What a binder needs on a DtxR-type protein

A phenylalanine on one of the target's helices offers its ring to several binder side chains at once. The target is an HTH DtxR-type domain-containing protein from Candidatus Hadarchaeia, and the design is a 79-residue minibinder. All structures and binding effects here are predicted by computer, not measured in a lab.

Target sequence: MVKVTVTENEARYLKLIYRKQVEDGSLVGTTDLAKWLRVRPATATEVIQNLSRKNMLKYRPYHGVELTGKGIREARKLLRKHRILERLFFDFLKYDVRRSCAEASKIDYHASMDFINDICRAYGHPDQCPCQKTIFSDPLCEKRR

Starting binder: DEIEVNNGDETDLKLPEDADENTKFRMSIEVVRDGNPQTLTLPDLTLEDAKLLFDHFKKPGIDLAKEGGTLTMRIRRVQ

Structure prediction before any mutation:
């Protein structure tokens, strides 16, 4: 079986779509994504088409972009890495929320889940990031509670 | 055999030549701010995770030094 892997740039889209669509309950269009990510509309469309081919989302007229179940699961893994790193930067380096997010974005894709789980354990298994969003669990981390 | 880097010092990270995907590193990062130390210890990093942390914490170390604090990274091979 060939395993489908999202790129670092595609991961930026998945995390953003999850936050806007699932957490905020908003319709997410390609124009909105282009604005939020500061790219040309054609660039955003290309990335969305690639994610659709990978079965991470579907594009639907009048509904915009919708994550599939696979897209939701992938986005949650990426957001766990991001939000644990936000916790680290906020609590350890005393960065404000905005800077914690910016710094986490630089390394979250590349960090292994084992590395993230070590931080999680060191901080007592936090369940929220500094912005009070959910830190999704990983079974390997929680079994050592 | 422990490497120590202070406040984003521009020291190249010199890791053992025989390090591979199975080699693990222990890394500690100590931040002292207003005389109050905090330490993060990560016991079983891959080479890639250790490099990621090392590179990312250089700038914060420089910034903390400007505020009168210290940031010390210590890295050693675990076996």
């Amino acid at each position: 079986m060939v395993k489908v892997t999202v790129t670092e740039n595609e991961a930026r889209y998945l995390k953003l779509i999850y936050r806007k669509q699932v957490e905020d309950g908003s319709l997410v269009g390609t124009t909105d994504l282009a604005k939020w990510l500061r790219v040309r509309p054609a660039t955003a469309t290309e990335v969305i088409q690639n994610l659709s081919r990978k079965n991470m989302l579907k594009y639907r007229p009048y509904h915009g972009v919708e994550l599939t179940g696979k897209g939701i699961r992938e986005a949650r893994k990426l957001l766990r890495k991001h939000r644990i790193l936000e916790r680290l930067f906020f609590d350890f380096l005393k960065y404000d929320v905005r800077r914690s997010c910016a710094e986490a974005s630089k390394i979250d894709y590349h960090a292994s889940m084992d590395f993230i789980n070590d931080i999680c354990r060191a901080y007592g298994h936090p369940d929220q990031c500094p912005c009070q969003k959910t830190i999704f669990s990983d079974p390997l981390c929680e079994k050592r509670r | 055999d422990e490497i120590e880097v202070n406040n984003g010092d521009e020291t190249d990270l010199k890791l053992p030549e025989d390090a591979d995907e199975n080699t693990k590193f222990r890394m500690s990062i100590e931040v002292v701010r207003d005389g109050n130390p905090q330490t993060l210890t990560l016991p079983d990093l891959t080479l890639e995770d250790a490099k990621l942390l090392f590179d990312h914490f250089k700038k914060p170390g420089i910034d903390l030094a400007k505020e009168g604090g210290t940031l010390t990274m210590r890295i050693r091979r675990v076996q």

That ring is the target's Phe92, met by two binder strands and the binder's helix. The helix also reaches the target's Ile107, Ser112 and Phe115. Each round makes edits to the baseline, the best design so far. Edited residues always belong to the binder, and the residues they touch belong to the target.

Round 1. The edits are L42D, L52N and F57L. Leu42, on a strand, rests against Phe115 and Asp118. In the helix, Leu52 touches Ile107, His110 and Ala111, while Phe57 meets Phe89, Phe92 and Leu93. The variant scores far below the baseline, and no reliable complex emerges. Two greasy contacts turn polar and a third shrinks, which probably costs hydrophobic burial.

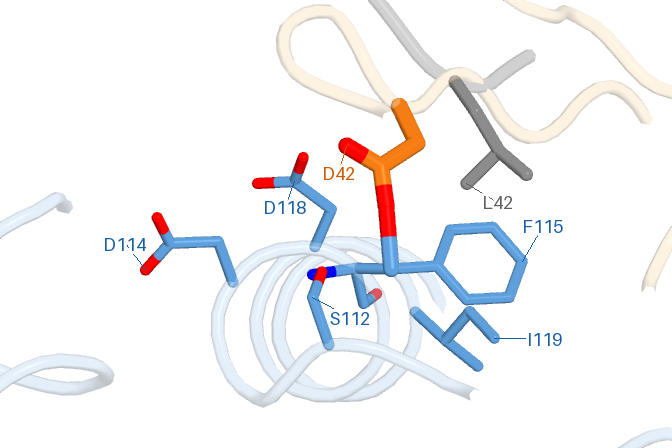
L42D near the target's Phe115 and Asp118, with the old side chain gray, the new one orange and target residues blue. Here and below, any dashes link polar atoms that lie close in one sampled model; the discussion ignores those that don't recur across predictions.

Round 2. D49Q and L52I both alter the helix. Asp49 hydrogen-bonds to the backbone and side chain of Ser112 and touches Phe115, and Leu52 lies against Ile107, His110 and Ala111. Predicted affinity is much lower, with no trustworthy pose. Both swaps look mild, but glutamine is longer and uncharged and isoleucine branches closer to the backbone, so this patch may demand an exact fit.

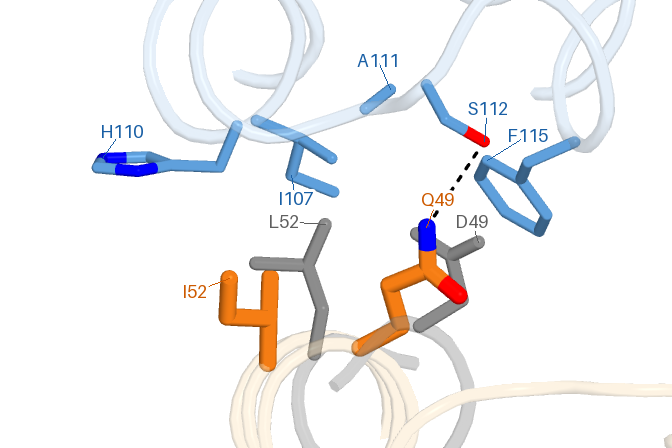
D49Q and L52I beside the target's Ile107, His110 and Ser112.

Round 3. R33I and L40M change the strands, while D49W and L52F put rings on the helix. Arg33 bonds to the Leu93 backbone and leans on Lys94, Leu40 touches Leu88 and Phe92, Asp49 holds Ser112, and Leu52 meets Ile107. This design is expected to be a far weaker binder, and its placement is uncertain. Lost hydrogen bonds and crowding by the rings are both plausible causes.

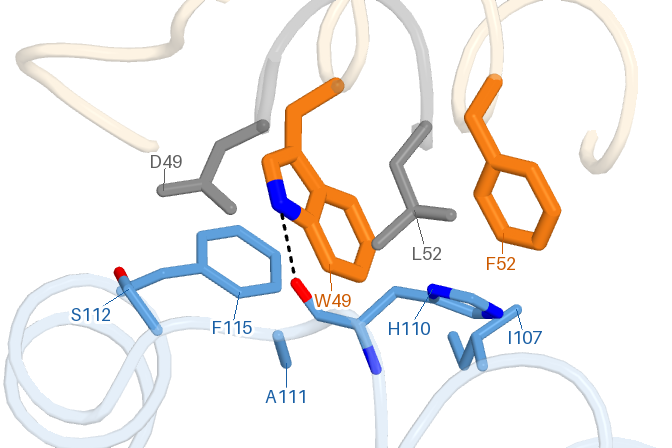
D49W and L52F with the target's Ile107, Ser112 and Phe115.

Round 4. Next come L40Y, D49L, L53E and F57W. Leu40 and Phe57 both contact Phe92, Asp49 bonds to Ser112, and the helix residue Leu53 sits against Phe115. The result is far inferior by the score, without a dependable pose. Glutamate brings charge to an oily contact, leucine cannot make aspartate's bonds, and the larger rings may not fit.

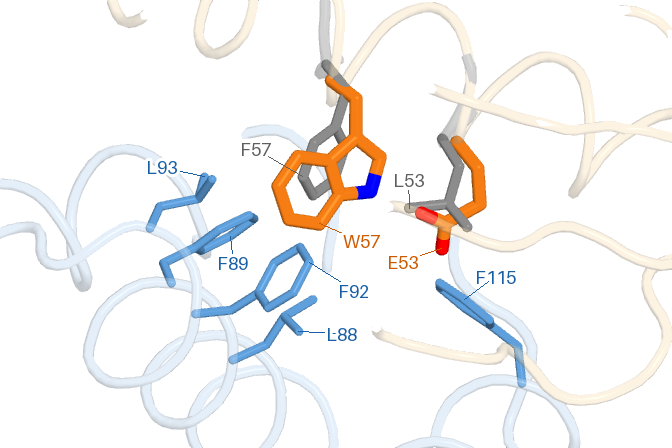
F57W and L53E, overlaid on the earlier design's pose, near the target's Phe89, Phe92 and Phe115.

Round 5. This round combines L42H, L52Y, L53Y and D63R. Leu42 and Leu53 share Phe115, Leu52 touches Ile107, and Asp63, farther along the helix, forms a salt bridge with Arg99. The variant is predicted to bind much more weakly and cannot be placed with confidence. An arginine facing Arg99 should repel it, and three rings may sit poorly in spaces that leucines filled.

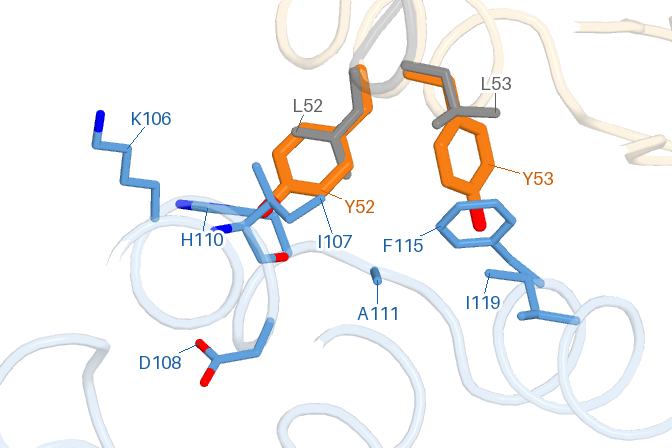
L52Y and L53Y, overlaid on the earlier design's pose, beside the target's Ile107, His110 and Phe115.

Round 6. Three strand edits, Q38N, L40Q and L42M, accompany L53I. Gln38 touches Phe92, Leu40 touches Leu88 and Phe92, Leu42 touches Phe115 and Asp118, and Leu53 touches Phe115. The design scores below the baseline. Asn38 and Ile53 keep the old partners, and Gln40 even adds a hydrogen bond to Tyr123, while Met42 loses Asp118. The new bond may not repay the cost of burying a polar amide among hydrophobic residues.

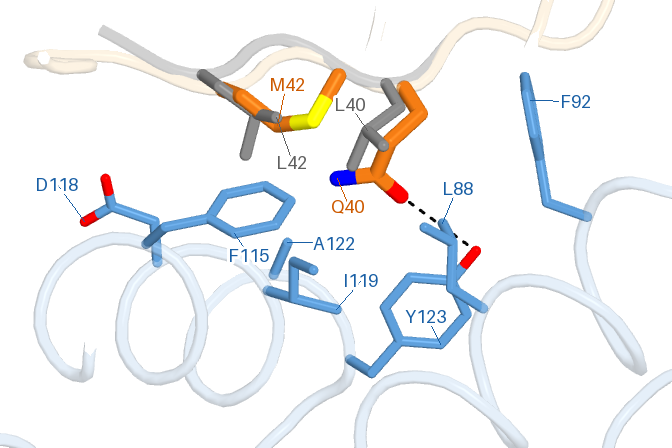
L40Q and L42M among the target's Leu88, Phe92, Phe115 and Tyr123.

Round 7. D44N changes a loop residue with no steady target contact, and P60A changes a helix residue that touches Leu93. Predicted affinity is higher, and the pair becomes part of the baseline. Ala60 still meets Leu93, and Asn44 just grazes Asp118. The binder's Arg33 gains packing on Leu93, though its His56 loses Lys106 and Ile107 and its Phe57 loses Phe89. Alanine suits a helix better than proline, and asparagine removes a negative charge near Asp118, so either edit could be responsible.

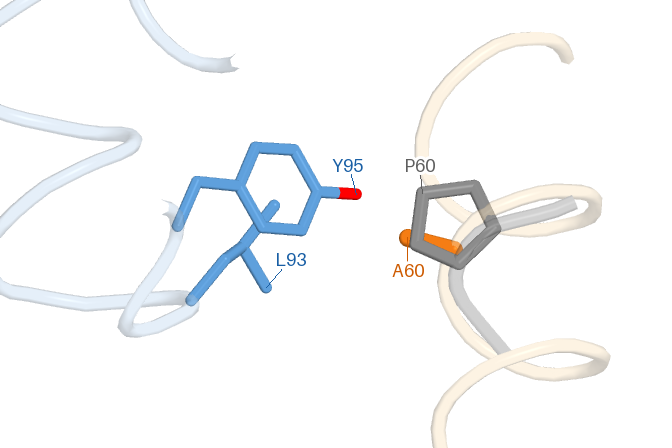
P60A next to the target's Leu93 and Tyr95.

Round 8. The edits are R33M, L45Y, L52H and L53Y. Arg33 now bonds to the backbone of both Phe92 and Leu93. Leu45, in a loop, joins Leu53 on Phe115, and Leu52 meets Ile107, His110 and Ala111. The outcome is a far lower predicted affinity and no convincing complex. Methionine cannot replace arginine's hydrogen bonds, and the rings may disturb the fit around Phe115 and Ile107.

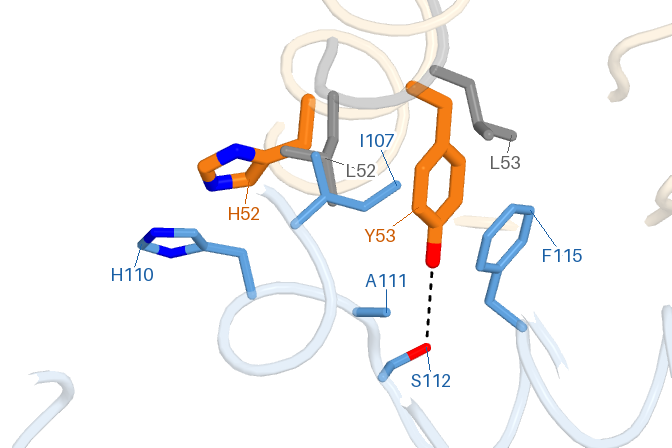
L53Y and L52H near the target's Ile107, His110 and Phe115.

Round 9. V31I, Q38D, D63E and L71M arrive together. The strand residues Val31 and Gln38 touch Phe92, Asp63 pairs with Arg99, and Leu71, on another strand, has no steady contact. This variant is predicted to bind more tightly, and all four edits carry forward. Ile31 and Asp38 stay on Phe92, Glu63 keeps the salt bridge, and Met71 brushes Leu93. The binder's Phe57 picks up Leu88 and Phe89, while its Arg33 stops packing on Leu93. Fuller packing around Phe92 may explain the gain, though no single edit can be credited.

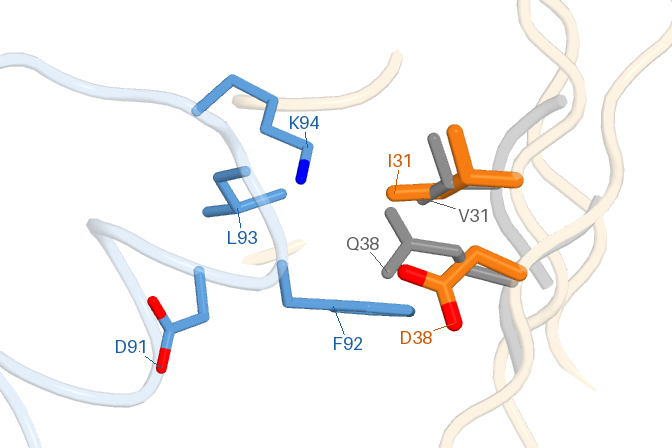
Q38D and V31I around the target's Phe92, Leu93 and Lys94.

Round 10. L42H is paired with F57D. Leu42 now touches Phe115, Asp118 and Ile119, and Phe57 nestles among Leu88, Phe89, Phe92 and Leu93. By the score the variant is far inferior, and its pose is unresolved. Aspartate would put a charge in the middle of a hydrophobic cluster, and histidine is probably a poor substitute for leucine against Phe115.

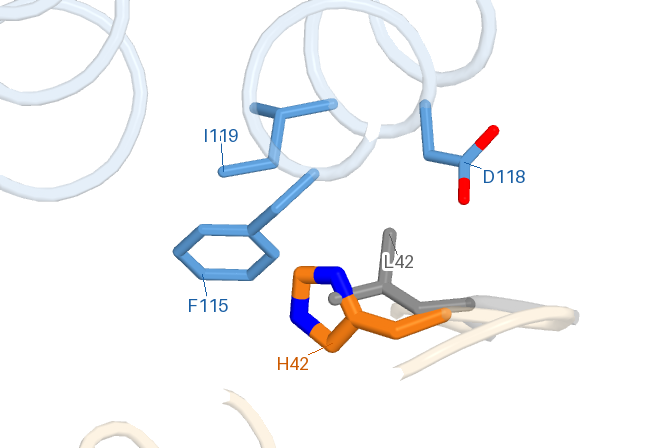
L42H, overlaid on the earlier design's pose, by the target's Phe115, Asp118 and Ile119.

Round 11. Here the edits are D20S, I29S and L47Y. The strand residue Ile29 touches Phe92, whereas Asp20 in a loop and Leu47 in the helix make no steady contact. The design is expected to be a stronger binder and becomes the baseline. Ser29 still touches Phe92, the other two remain clear of the target, and the binder's Phe57 loses Phe89. The contacts do not explain the improvement.

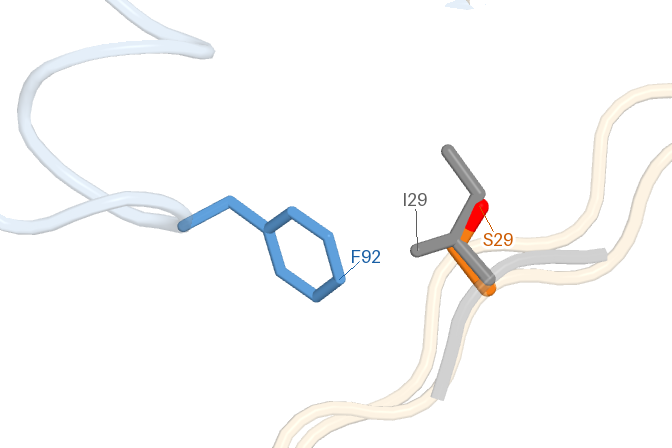
I29S beside the target's Phe92.

Round 12. D49Y and L53I change two helix residues that touch Phe115, one of which, Asp49, also bonds twice to Ser112. The variant scores far below the baseline. Tyr49 bonds to the backbone of His110 and Ser112 and packs more widely, but the bond to the serine side chain is gone. Ile53 stays on Phe115. The binder's Leu52 loses His110 and Ala111, and its Phe57 loses Leu88, suggesting that the helix no longer seats as well.

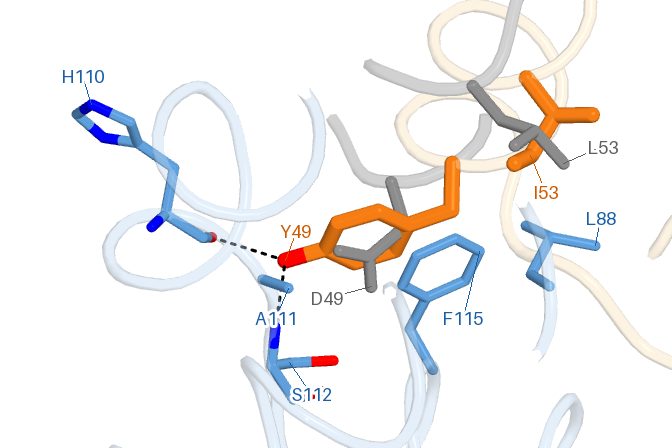
D49Y and L53I with the target's His110, Ser112 and Phe115.

Round 13. S29G, I31A and L45V shrink three side chains, and L52R adds a charge. Ser29 and Ile31 touch Phe92, Leu45 touches Phe115, and Leu52 meets Ile107, His110 and Ala111. Binding is predicted to be much weaker. Ala31 and Val45 keep their partners, but Gly29 hardly reaches Phe92 and Arg52 misses Ala111. Elsewhere, the binder's Leu53 gains Leu88 and its Met71 gains Phe92, while its Arg33 loses the Leu93 bond and its Phe57 loses Leu88. Thinner packing and a charge against Ile107 could both contribute.

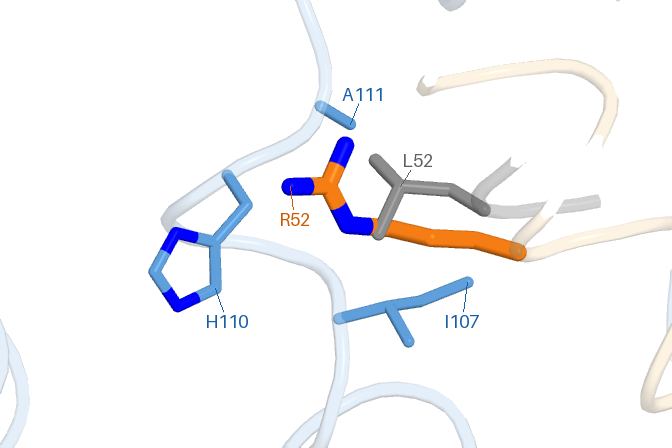
L52R against the target's Ile107, His110 and Ala111.

Round 14. I3V alters the first strand and L64I the helix, and neither old residue has a steady target contact. Predicted affinity is essentially unchanged, so the baseline stays. The new residues also stay clear of the target, as might be expected for conservative swaps outside the interface.

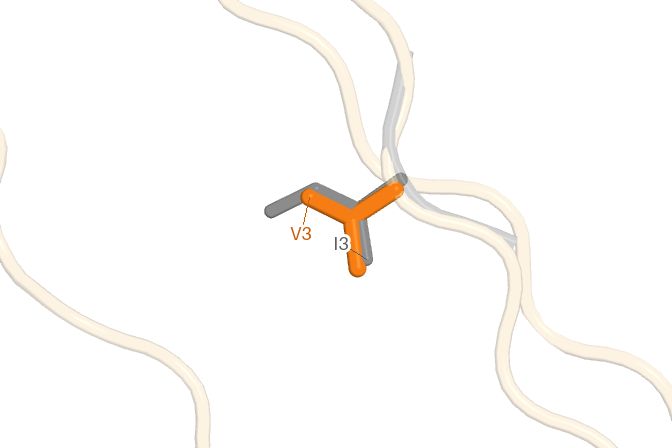
I3V, with no target residue close enough to be drawn.

Round 15. D38E, L52E and E63I move charges around. Asp38 touches Phe92, Leu52 meets Ile107, His110 and Ala111, and Glu63 pairs with Arg99. The design is expected to be a much weaker binder. Glu38 stays on Phe92 and gains a salt bridge to Lys94, but Ile63 only skims Arg99 and Glu52 retains just Ile107. The new ion pair apparently cannot offset the lost one and the reduced packing.

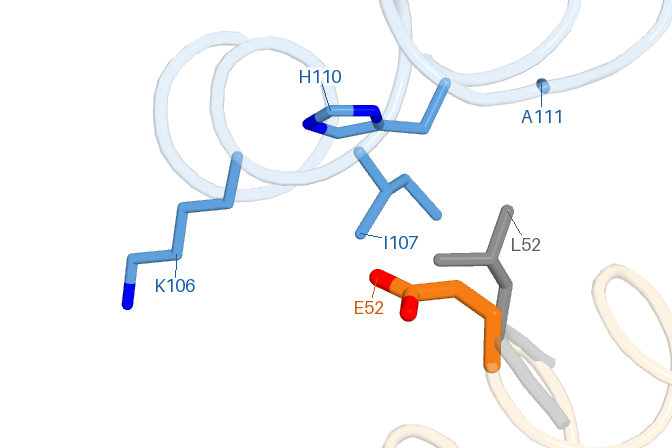
L52E near the target's Ile107, His110 and Ala111.

Round 16. The edits are D38N, L45I and D49N. Asp38 touches Phe92, Leu45 touches Phe115, and Asp49 makes its two bonds to Ser112. This variant scores far below the baseline. Asn38 adds a bond to the Asp91 backbone, and the binder's Ile31 and Leu40 gain Leu93 and Leu88, respectively. However, Ile45 trades Phe115 for Asp118, and Asn49 loses the Ser112 backbone bond. Those losses probably outweigh the gains.

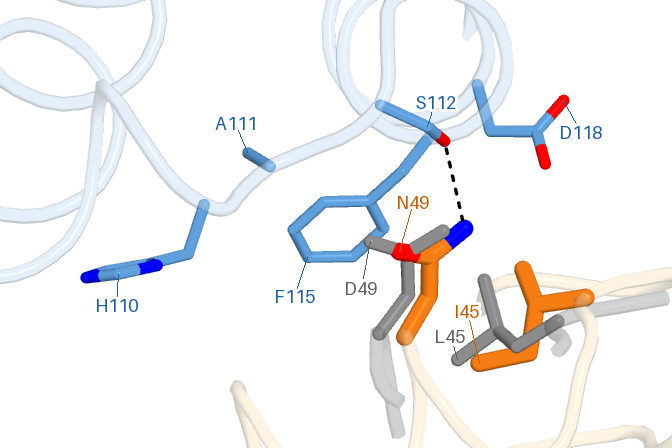
D49N and L45I beside the target's Ser112, Phe115 and Asp118.

The best design is the one from round 11, carrying D20S, I29S, V31I, Q38D, D44N, L47Y, P60A, D63E and L71M. It scores far above the starting binder, and its interface is predicted with confidence.

Final binder: DEIEVNNGDETDLKLPEDASENTKFRMSSEIVRDGNPDTLTLPNLTYEDAKLLFDHFKKAGIELAKEGGTMTMRIRRVQ

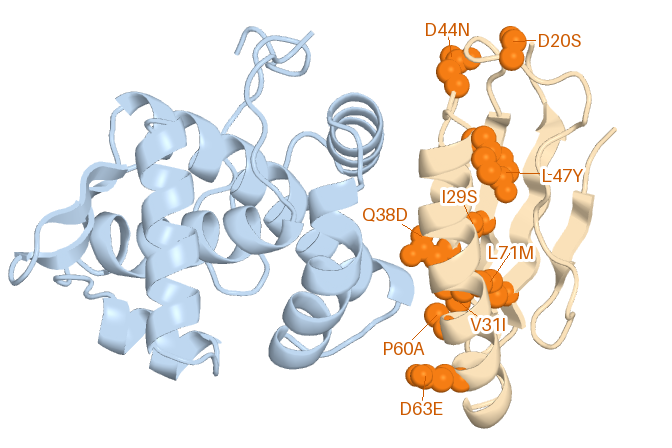
The whole final complex, with the target pale blue, the binder pale orange and side chains that differ from the start shown as orange spheres.

So what does this target want? The predictions favor hydrophobic cover around its two phenylalanines, Phe92 and Phe115. The binder's Ile31, Leu40 and Phe57 meet the first, with room for small polar residues at 29 and 38, and its Leu42, Leu45 and Leu53 meet the second. The binder's Leu52 covers Ile107, His110 and Ala111, and its Ala60 rests on Leu93.

The favored polar anchors are the binder's Asp49 for Ser112, its Arg33 for the backbone of Phe92 and Leu93, and an acid at 63 for Arg99. Every variant that replaces Asp49 or Leu52 scores far lower, even with similar side chains, although edits always come in groups and individual effects remain inferences. The predictions argue against rings or charges in place of the interface leucines, against replacing Phe57, and against giving up established contacts to gain a new hydrogen bond or salt bridge.